# Side-chain changes in a minibinder for small nuclear ribonucleoprotein F

The binder covers a surface of small nuclear ribonucleoprotein F made up of an N-terminal loop, the helix that follows it and neighbouring strands. The target is one of the eukaryotic Sm proteins, which form a ring around spliceosomal RNAs.

Target sequence: MSAGMPINPKPFLNGLTGKPVLVKLKWGQEYKGFLVSVDGYMNMQLANTEEVIEGSVTGNLGEVLIRCNNVLYIKGMEDDDEEGEMRD

Starting design, an 81-residue minibinder: PPDFPVSKKDKKLLKKLLKKAKKVKTFDELAEAIEEFLAQADGVEVRNNVLAFEIVYVGLDQFTDAEKIAHFIQFVRELLQ

Structure prediction before any mutation:
Amino acid sequence: MSAGMPINPKPFLNGLTGKPVLVKLKWGQEYKGFLVSVDGYMNMQLANTEEVIEGSVTGNLGEVLIRCNNVLYIKGMEDDDEEGEMRD
Amino acid sequence: PPDFPVSKKDKKLLKKLLKKAKKVKTFDELAEAIEEFLAQADGVEVRNNVLAFEIVYVGLDQFTDAEKIAHFIQFVRELLQ
Repeated sequence: MSAGMPINPKPFLNGLTGKPVLVKLKWGQEYKGFLVSVDGYMNMQLANTEEVIEGSVTGNLGEVLIRCNNVLYIKGMEDDDEEGEMRD
Repeated sequence: PPDFPVSKKDKKLLKKLLKKAKKVKTFDELAEAIEEFLAQADGVEVRNNVLAFEIVYVGLDQFTDAEKIAHFIQFVRELLQ
């Protein structure tokens, strides 16, 4: 496994635009939605957003703006690569 | 080398961050050093690139903390080129 290959973070984020994402906040909430935009201060706009707390959907929020100072991490949510490279 | 200007002040702060990154043992400690940098740095682009590293890499479970720290050290070295 080539686990030592660095990932370039800004291109990674740009590549998530228009795709389903999970944004985890420092405070424990998770937001699942489509990444619409990342602004010049790293704030994130999501669409079709569900709030998830401890694995349970707790709300359907539609459009959400997430302030960058609240973000713990962001990751893509495309299921076909969840367990790594199954085919490639 | 970066595609954006990095001021002399921010280069000095990046060198300090690099020195701290070489001493940390966990990603939590690295994130602490990164947040100290973000509180002091002025350049929007350098701040965004360093912040992007932090929030992307926290979620990359395929990497160990040691690998994440090593990637960050290389990342900062490239910003200083």

The binder meets this surface with its third helix, the following loop and its fourth helix. All structures, and all gains, losses and neutral results, are computational estimates rather than measurements. Each candidate is made from and compared with the current lead, initially the starting design. Changes are always in the binder and are carried forward only where stated.

## The end of helix 3 and the adjoining loop

The first candidate changes Val56 to Tyr, and the predicted effect is strongly negative. Valine sits against the target's Pro9, Phe12 and Leu13, whereas the tyrosine variant cannot be placed reliably on the target. This hydrophobic patch probably has too little room for a phenol ring.

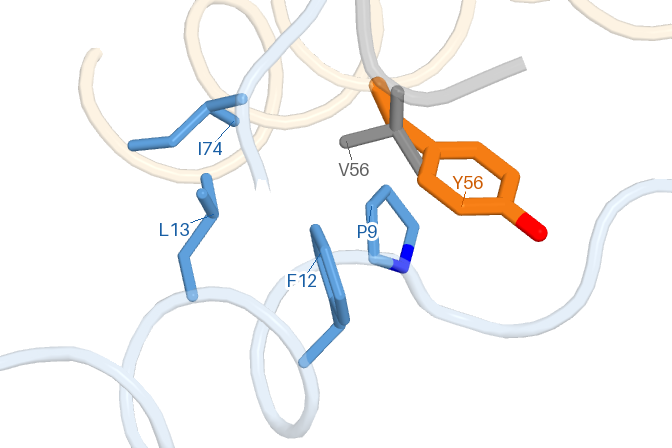
Val56 to Tyr beside the target's Pro9, Phe12, Leu13 and Ile74, with the old side chain in gray, the new one in orange and target residues in blue. In every panel, a dashed line is a polar contact in that particular model; the text goes by what most predictions agree on, which may be fewer bonds.

Changing Tyr57 to Ile together with Phe63 to Tyr gives a candidate that ranks lower. Tyr57 rests on the target's Ile7 and hydrogen-bonds to its backbone. Isoleucine has no polar group for that bond and only grazes the residue. Tyr63 keeps the contact with target Ile7 but loses the one with Ala3. The missing hydrogen bond is a plausible cause, although the two changes are not separated.

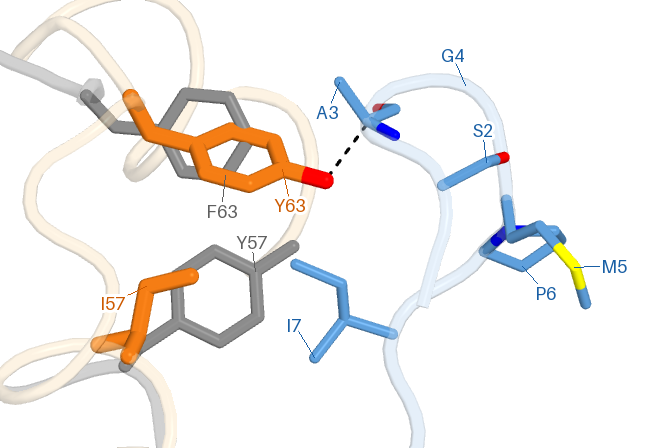
Tyr57 to Ile and Phe63 to Tyr, with the target's Ser2 through Ile7.

Phe63 to Val, on its own, underperforms in silico. The phenylalanine extends from the binder's loop to the target's Ala3 and Ile7, while valine makes no lasting contact. The position appears to need a side chain with the reach of an aromatic ring.

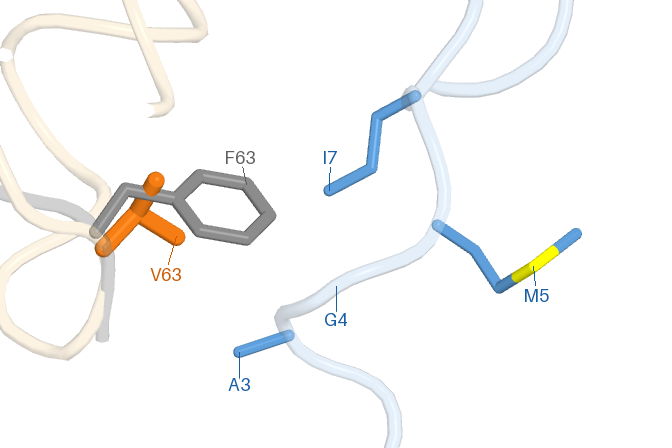
Phe63 to Val, with the target's Ala3, Gly4, Met5 and Ile7.

With Phe53 to Tyr and Asp61 to Glu, predicted binding is sharply reduced. Both changes are conservative: Tyr53 still lies against the target's Pro9, and Glu61 retains the salt bridge to the target's Lys75. In helix 4, however, binder His71 loses its hydrogen bond to target Gly4, and binder Phe75 leaves Pro9. The contacts do not reveal which change is responsible.

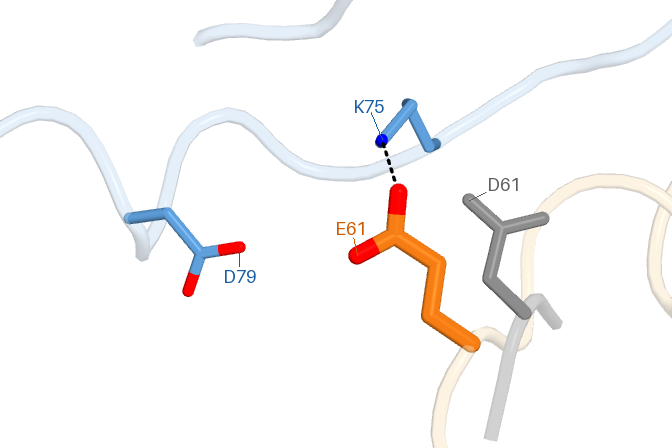
Asp61 to Glu, with the target's Lys75 and Asp79.

Gly59 to Leu is computed to be unfavorable. Glycine only brushes the target's Tyr73 and Lys75, and leucine presses against both. The new packing coincides with loss of the backbone hydrogen bond between binder Ile55 and target Ile74, and of the salt bridge from binder Asp61. The added bulk probably holds the binder away from the target strand.

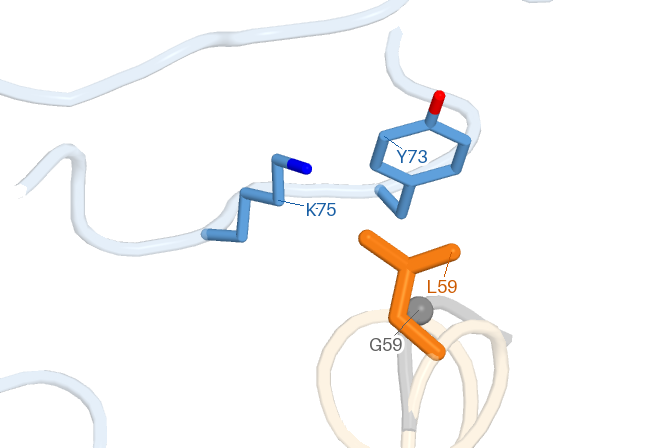
Gly59 to Leu, with the target's Tyr73 and Lys75.

## Contacts around the central patch

Asn49 to Gln leaves predicted binding essentially unchanged. Either amide makes only glancing contact with the target's Pro9 and Lys10, so the extra methylene seems to find little to engage.

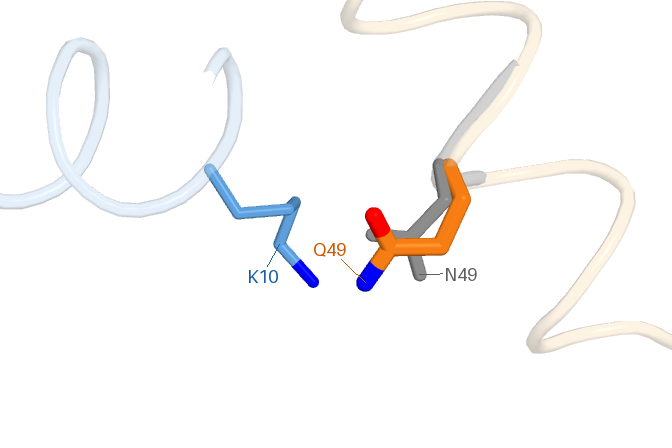
Asn49 to Gln, with the target's Lys10.

The candidate combining Phe63 to Leu with Glu67 to Tyr ranks below the current lead. Leucine, like valine before it, fails to hold the target's Ala3 and Ile7. Tyr67 hydrogen-bonds to the backbone of target Gly4, which the glutamate scarcely reached, but binder His71 loses its bond to the same residue. One bond thus replaces another, perhaps leaving nothing to offset the missing ring.

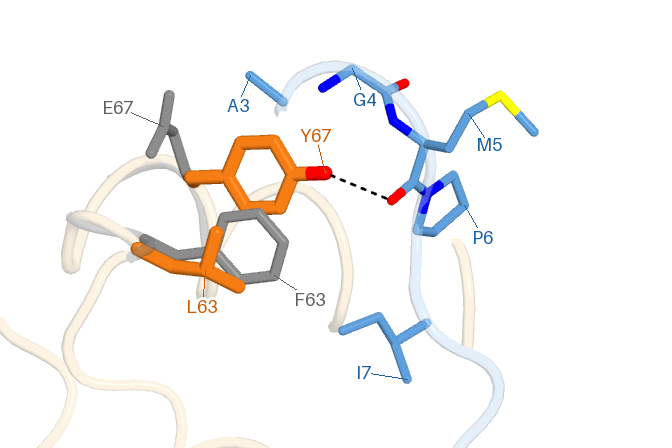
Phe63 to Leu and Glu67 to Tyr, with the target's Ala3 through Ile7.

For Leu51 to Val with Leu60 to Glu, the predicted effect is about neutral. The shorter Val51 gives up leucine's contacts with the target's Met42 and Cys68. Glu60 stays against target Ile7, presumably through its methylene groups, and binder Val56 now touches Ile7 too. Neither leucine appears essential, though the changes could be compensating for each other.

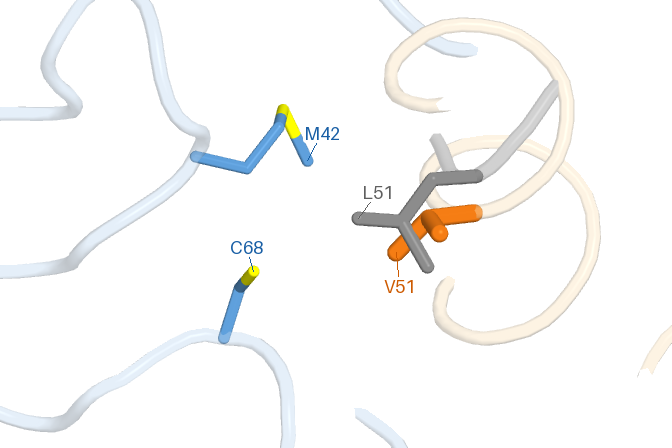
Leu51 to Val, with the target's Met42 and Cys68.

## The target's strand edge and N-terminal segment

Glu54 to Arg with His71 to Tyr outperforms the current lead in silico, and both changes are carried forward. Glu54 has no persistent target contact, whereas arginine hydrogen-bonds to the backbone of target Val71, despite lying near the like charge of target Lys26. Binder Tyr71 reproduces the histidine's hydrogen bond to target Gly4 and its packing against Pro6. The arginine's new bond is a likely source of the gain, but this candidate alone cannot assign the credit.

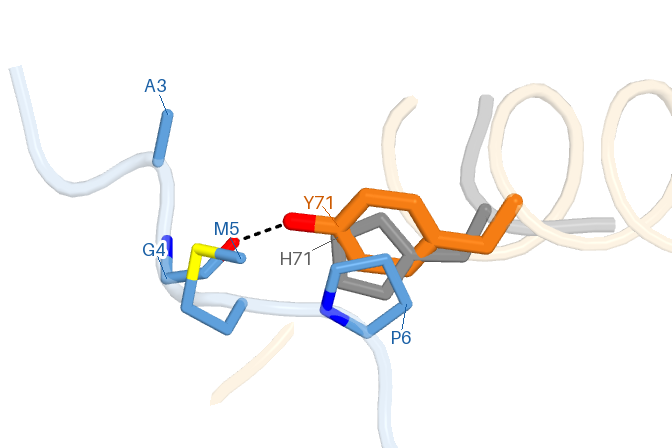
His71 to Tyr, with the target's Ala3, Gly4, Met5 and Pro6.

Predicted binding is reduced by Asn49 to Tyr with Phe53 to His. Tyr49 loses even the asparagine's light touch on the target's Lys10. His53 remains against target Pro9, while binder Phe75 moves from Pro9 to Pro6. Both candidates with a more polar ring at position 53 therefore lose the contact between Phe75 and Pro9, which suggests that phenylalanine suits this cluster, although each carries a second change.

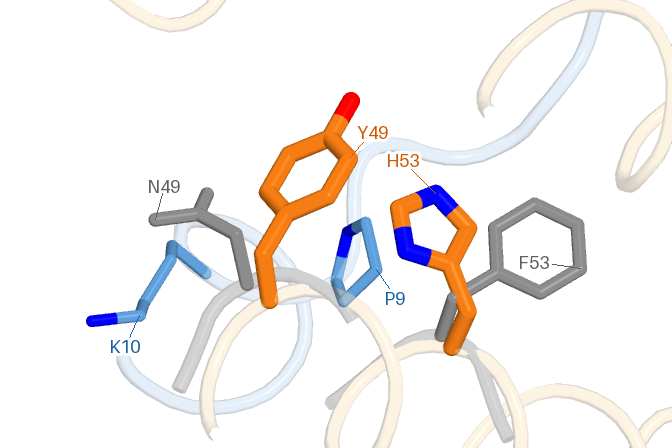
Asn49 to Tyr and Phe53 to His, with the target's Pro9 and Lys10.

Val58 to Ala ranks higher and becomes part of the current lead. Valine lies against the target's Leu72 and Tyr73, and alanine has only slight contact with them. No new interaction explains the gain. Alanine may relieve crowding against the strand, or its greater helix propensity may steady helix 3.

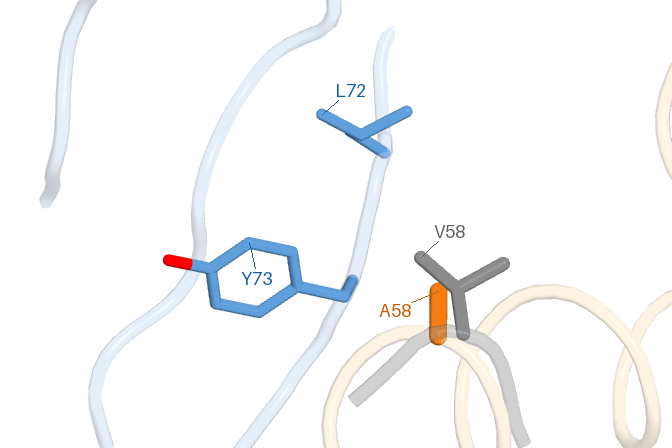
Val58 to Ala, with the target's Leu72 and Tyr73.

The predicted effect of Arg54 to Tyr is strongly negative. Tyrosine removes the positive charge near the target's Lys26, but it also loses the hydrogen bond to target Val71 and merely skims Val71 and Leu72. Because this change is made alone, it supports an important role for the arginine, whose backbone contact seems to outweigh any repulsion.

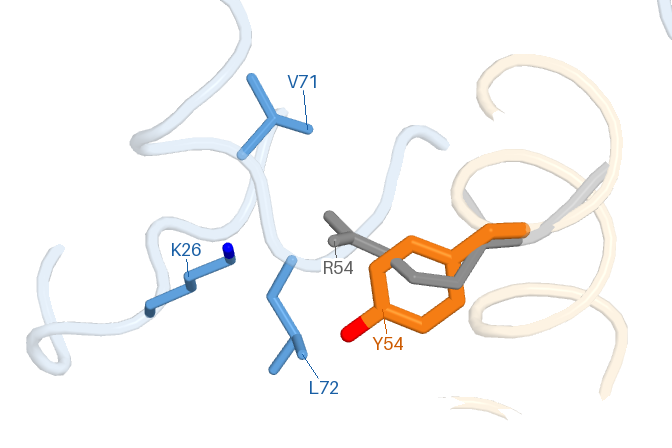
Arg54 to Tyr, with the target's Lys26, Val71 and Leu72.

Tyr57 to Gln ranks far lower. Tyrosine's hydrogen bond and packing with the target's Ile7 give way to a bond with the backbone of target Pro6 and contact with Met5. Binder Leu60 and Phe63 also leave Ile7, and a new salt bridge from binder Glu45 to target Lys10 does not make up the loss. Taken with the isoleucine variant, this suggests that the position needs both a ring and a hydrogen-bonding group to hold Ile7 in place.

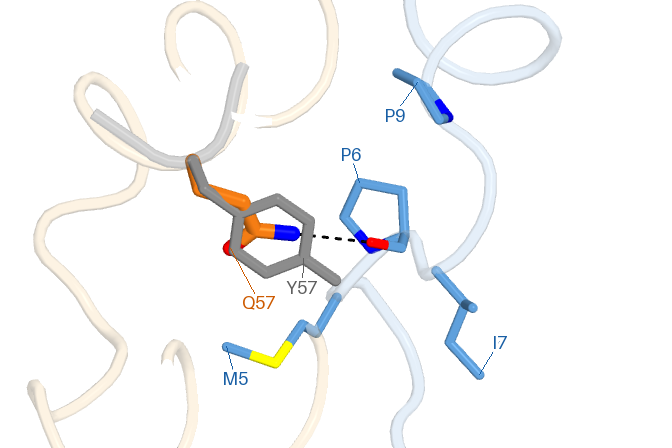
Tyr57 to Gln, with the target's Met5, Pro6, Ile7 and Pro9.

## Helices 3 and 4 across the target surface

Val56 to Tyr, now made in the current lead, is computed to be highly unfavorable. Valine contacts the target's Pro9 and Phe12, while tyrosine contacts Ile7 and Phe12 and the binder shifts position. Binder Phe53 leaves Pro9, and the hydrogen bonds from binder Ile55 and Tyr57 to the target backbone are lost. The ring apparently fits only by displacing the surrounding interface.

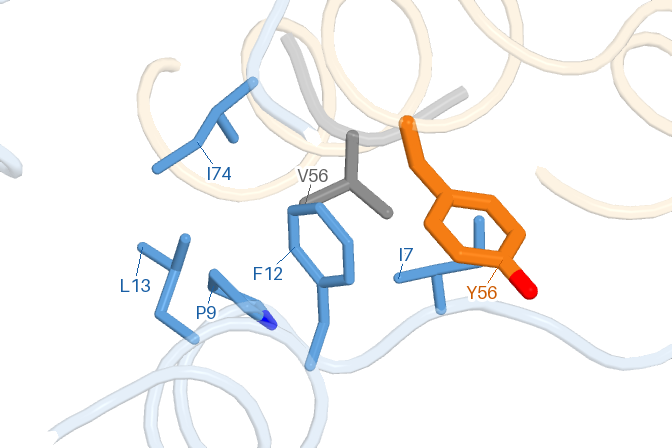
Val56 to Tyr, with the target's Ile7, Pro9, Phe12, Leu13 and Ile74.

Val44 to Arg with Tyr71 to Thr ranks about level with the current lead and is not retained. Arginine keeps valine's contact with the target's Tyr41 and adds a hydrogen bond to it. Threonine touches target Met5 as well as Pro6, against which the tyrosine rests. Elsewhere, binder Glu45 pairs with target Lys10 and binder Phe75 leaves Pro9, so gains and losses may cancel.

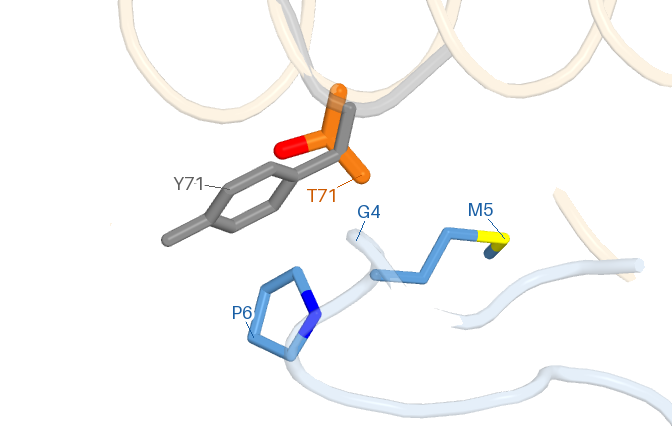
Tyr71 to Thr, with the target's Gly4, Met5 and Pro6.

Arg54 to His underperforms in silico. The hydrogen bond to target Val71 disappears, and histidine keeps no regular contact with the target. Of the residues tried here, only arginine makes that bond, probably because it carries hydrogen-bond donors on a long, flexible chain.

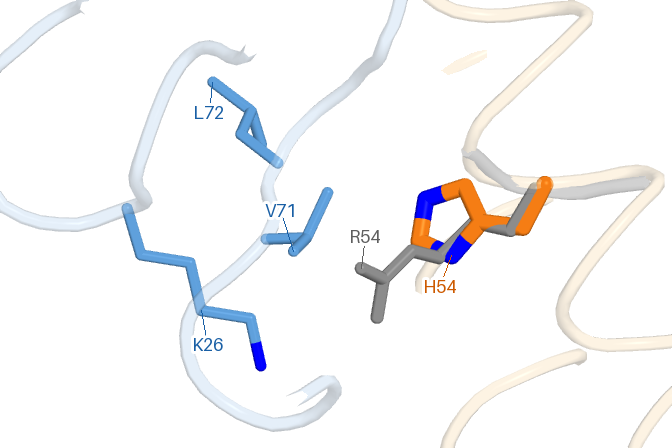
Arg54 to His, with the target's Lys26, Val71 and Leu72.

With Val56 to Gln and Gly59 to Lys, predicted binding is greatly reduced. The modelled complex is too uncertain for new contacts to be assigned. Glutamine would put a polar group against the target's Pro9 and Phe12, and lysine would add bulk and positive charge where glycine lies close to the target's Tyr73, Ile74 and Lys75. Either could account for the result.

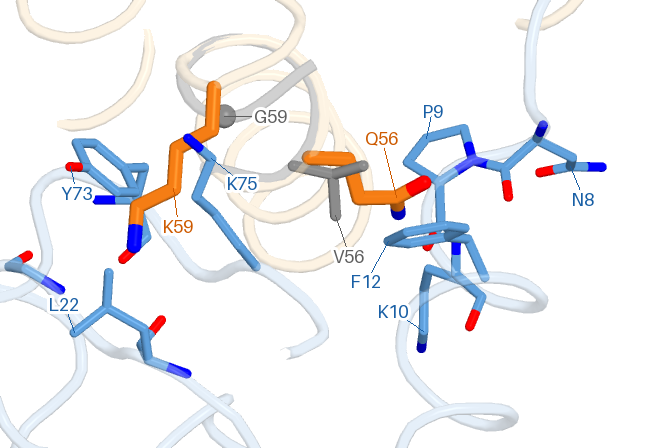
Val56 to Gln and Gly59 to Lys, laid onto the earlier design's pose, with target residues including Pro9, Phe12, Tyr73 and Lys75.

## The interface as a whole

The best design carries Glu54 to Arg, Val58 to Ala and His71 to Tyr. It ranks far higher than the starting design, and its interface is predicted with confidence.

Final sequence: PPDFPVSKKDKKLLKKLLKKAKKVKTFDELAEAIEEFLAQADGVEVRNNVLAFRIVYAGLDQFTDAEKIAYFIQFVRELLQ

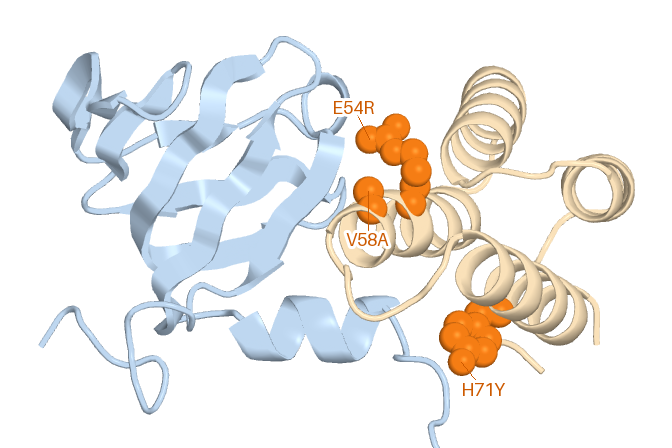
The final complex, with the target in pale blue, the binder in pale orange and the side chains that differ from the start as orange spheres.

The predictions favor a binder that combines close hydrophobic packing with hydrogen bonds to the target's backbone. At the centre, they favor a compact, nonpolar Val56 against the target's Pro9 and Phe12, with binder Phe53 and Phe75 also covering Pro9. The target's Ile7 is best served by Tyr57, which supplies both a ring and a hydrogen bond, supported by the aromatic Phe63.

Along the target's strand edge, the preferred arrangement has the long Arg54 reaching the backbone of target Val71, binder Ile55 bonded backbone to backbone with target Ile74, and binder Asp61 paired with target Lys75. Small residues, Ala58 and Gly59, appear to allow this close approach. Binder positions 44, 49, 51, 60 and 71 look more tolerant, though mostly on the evidence of paired changes.

The predictions argue against bulky or polar residues at binder position 56, added bulk at 59, aliphatic replacements at 63, and any change that gives up the hydrogen bonds of Arg54 or Tyr57.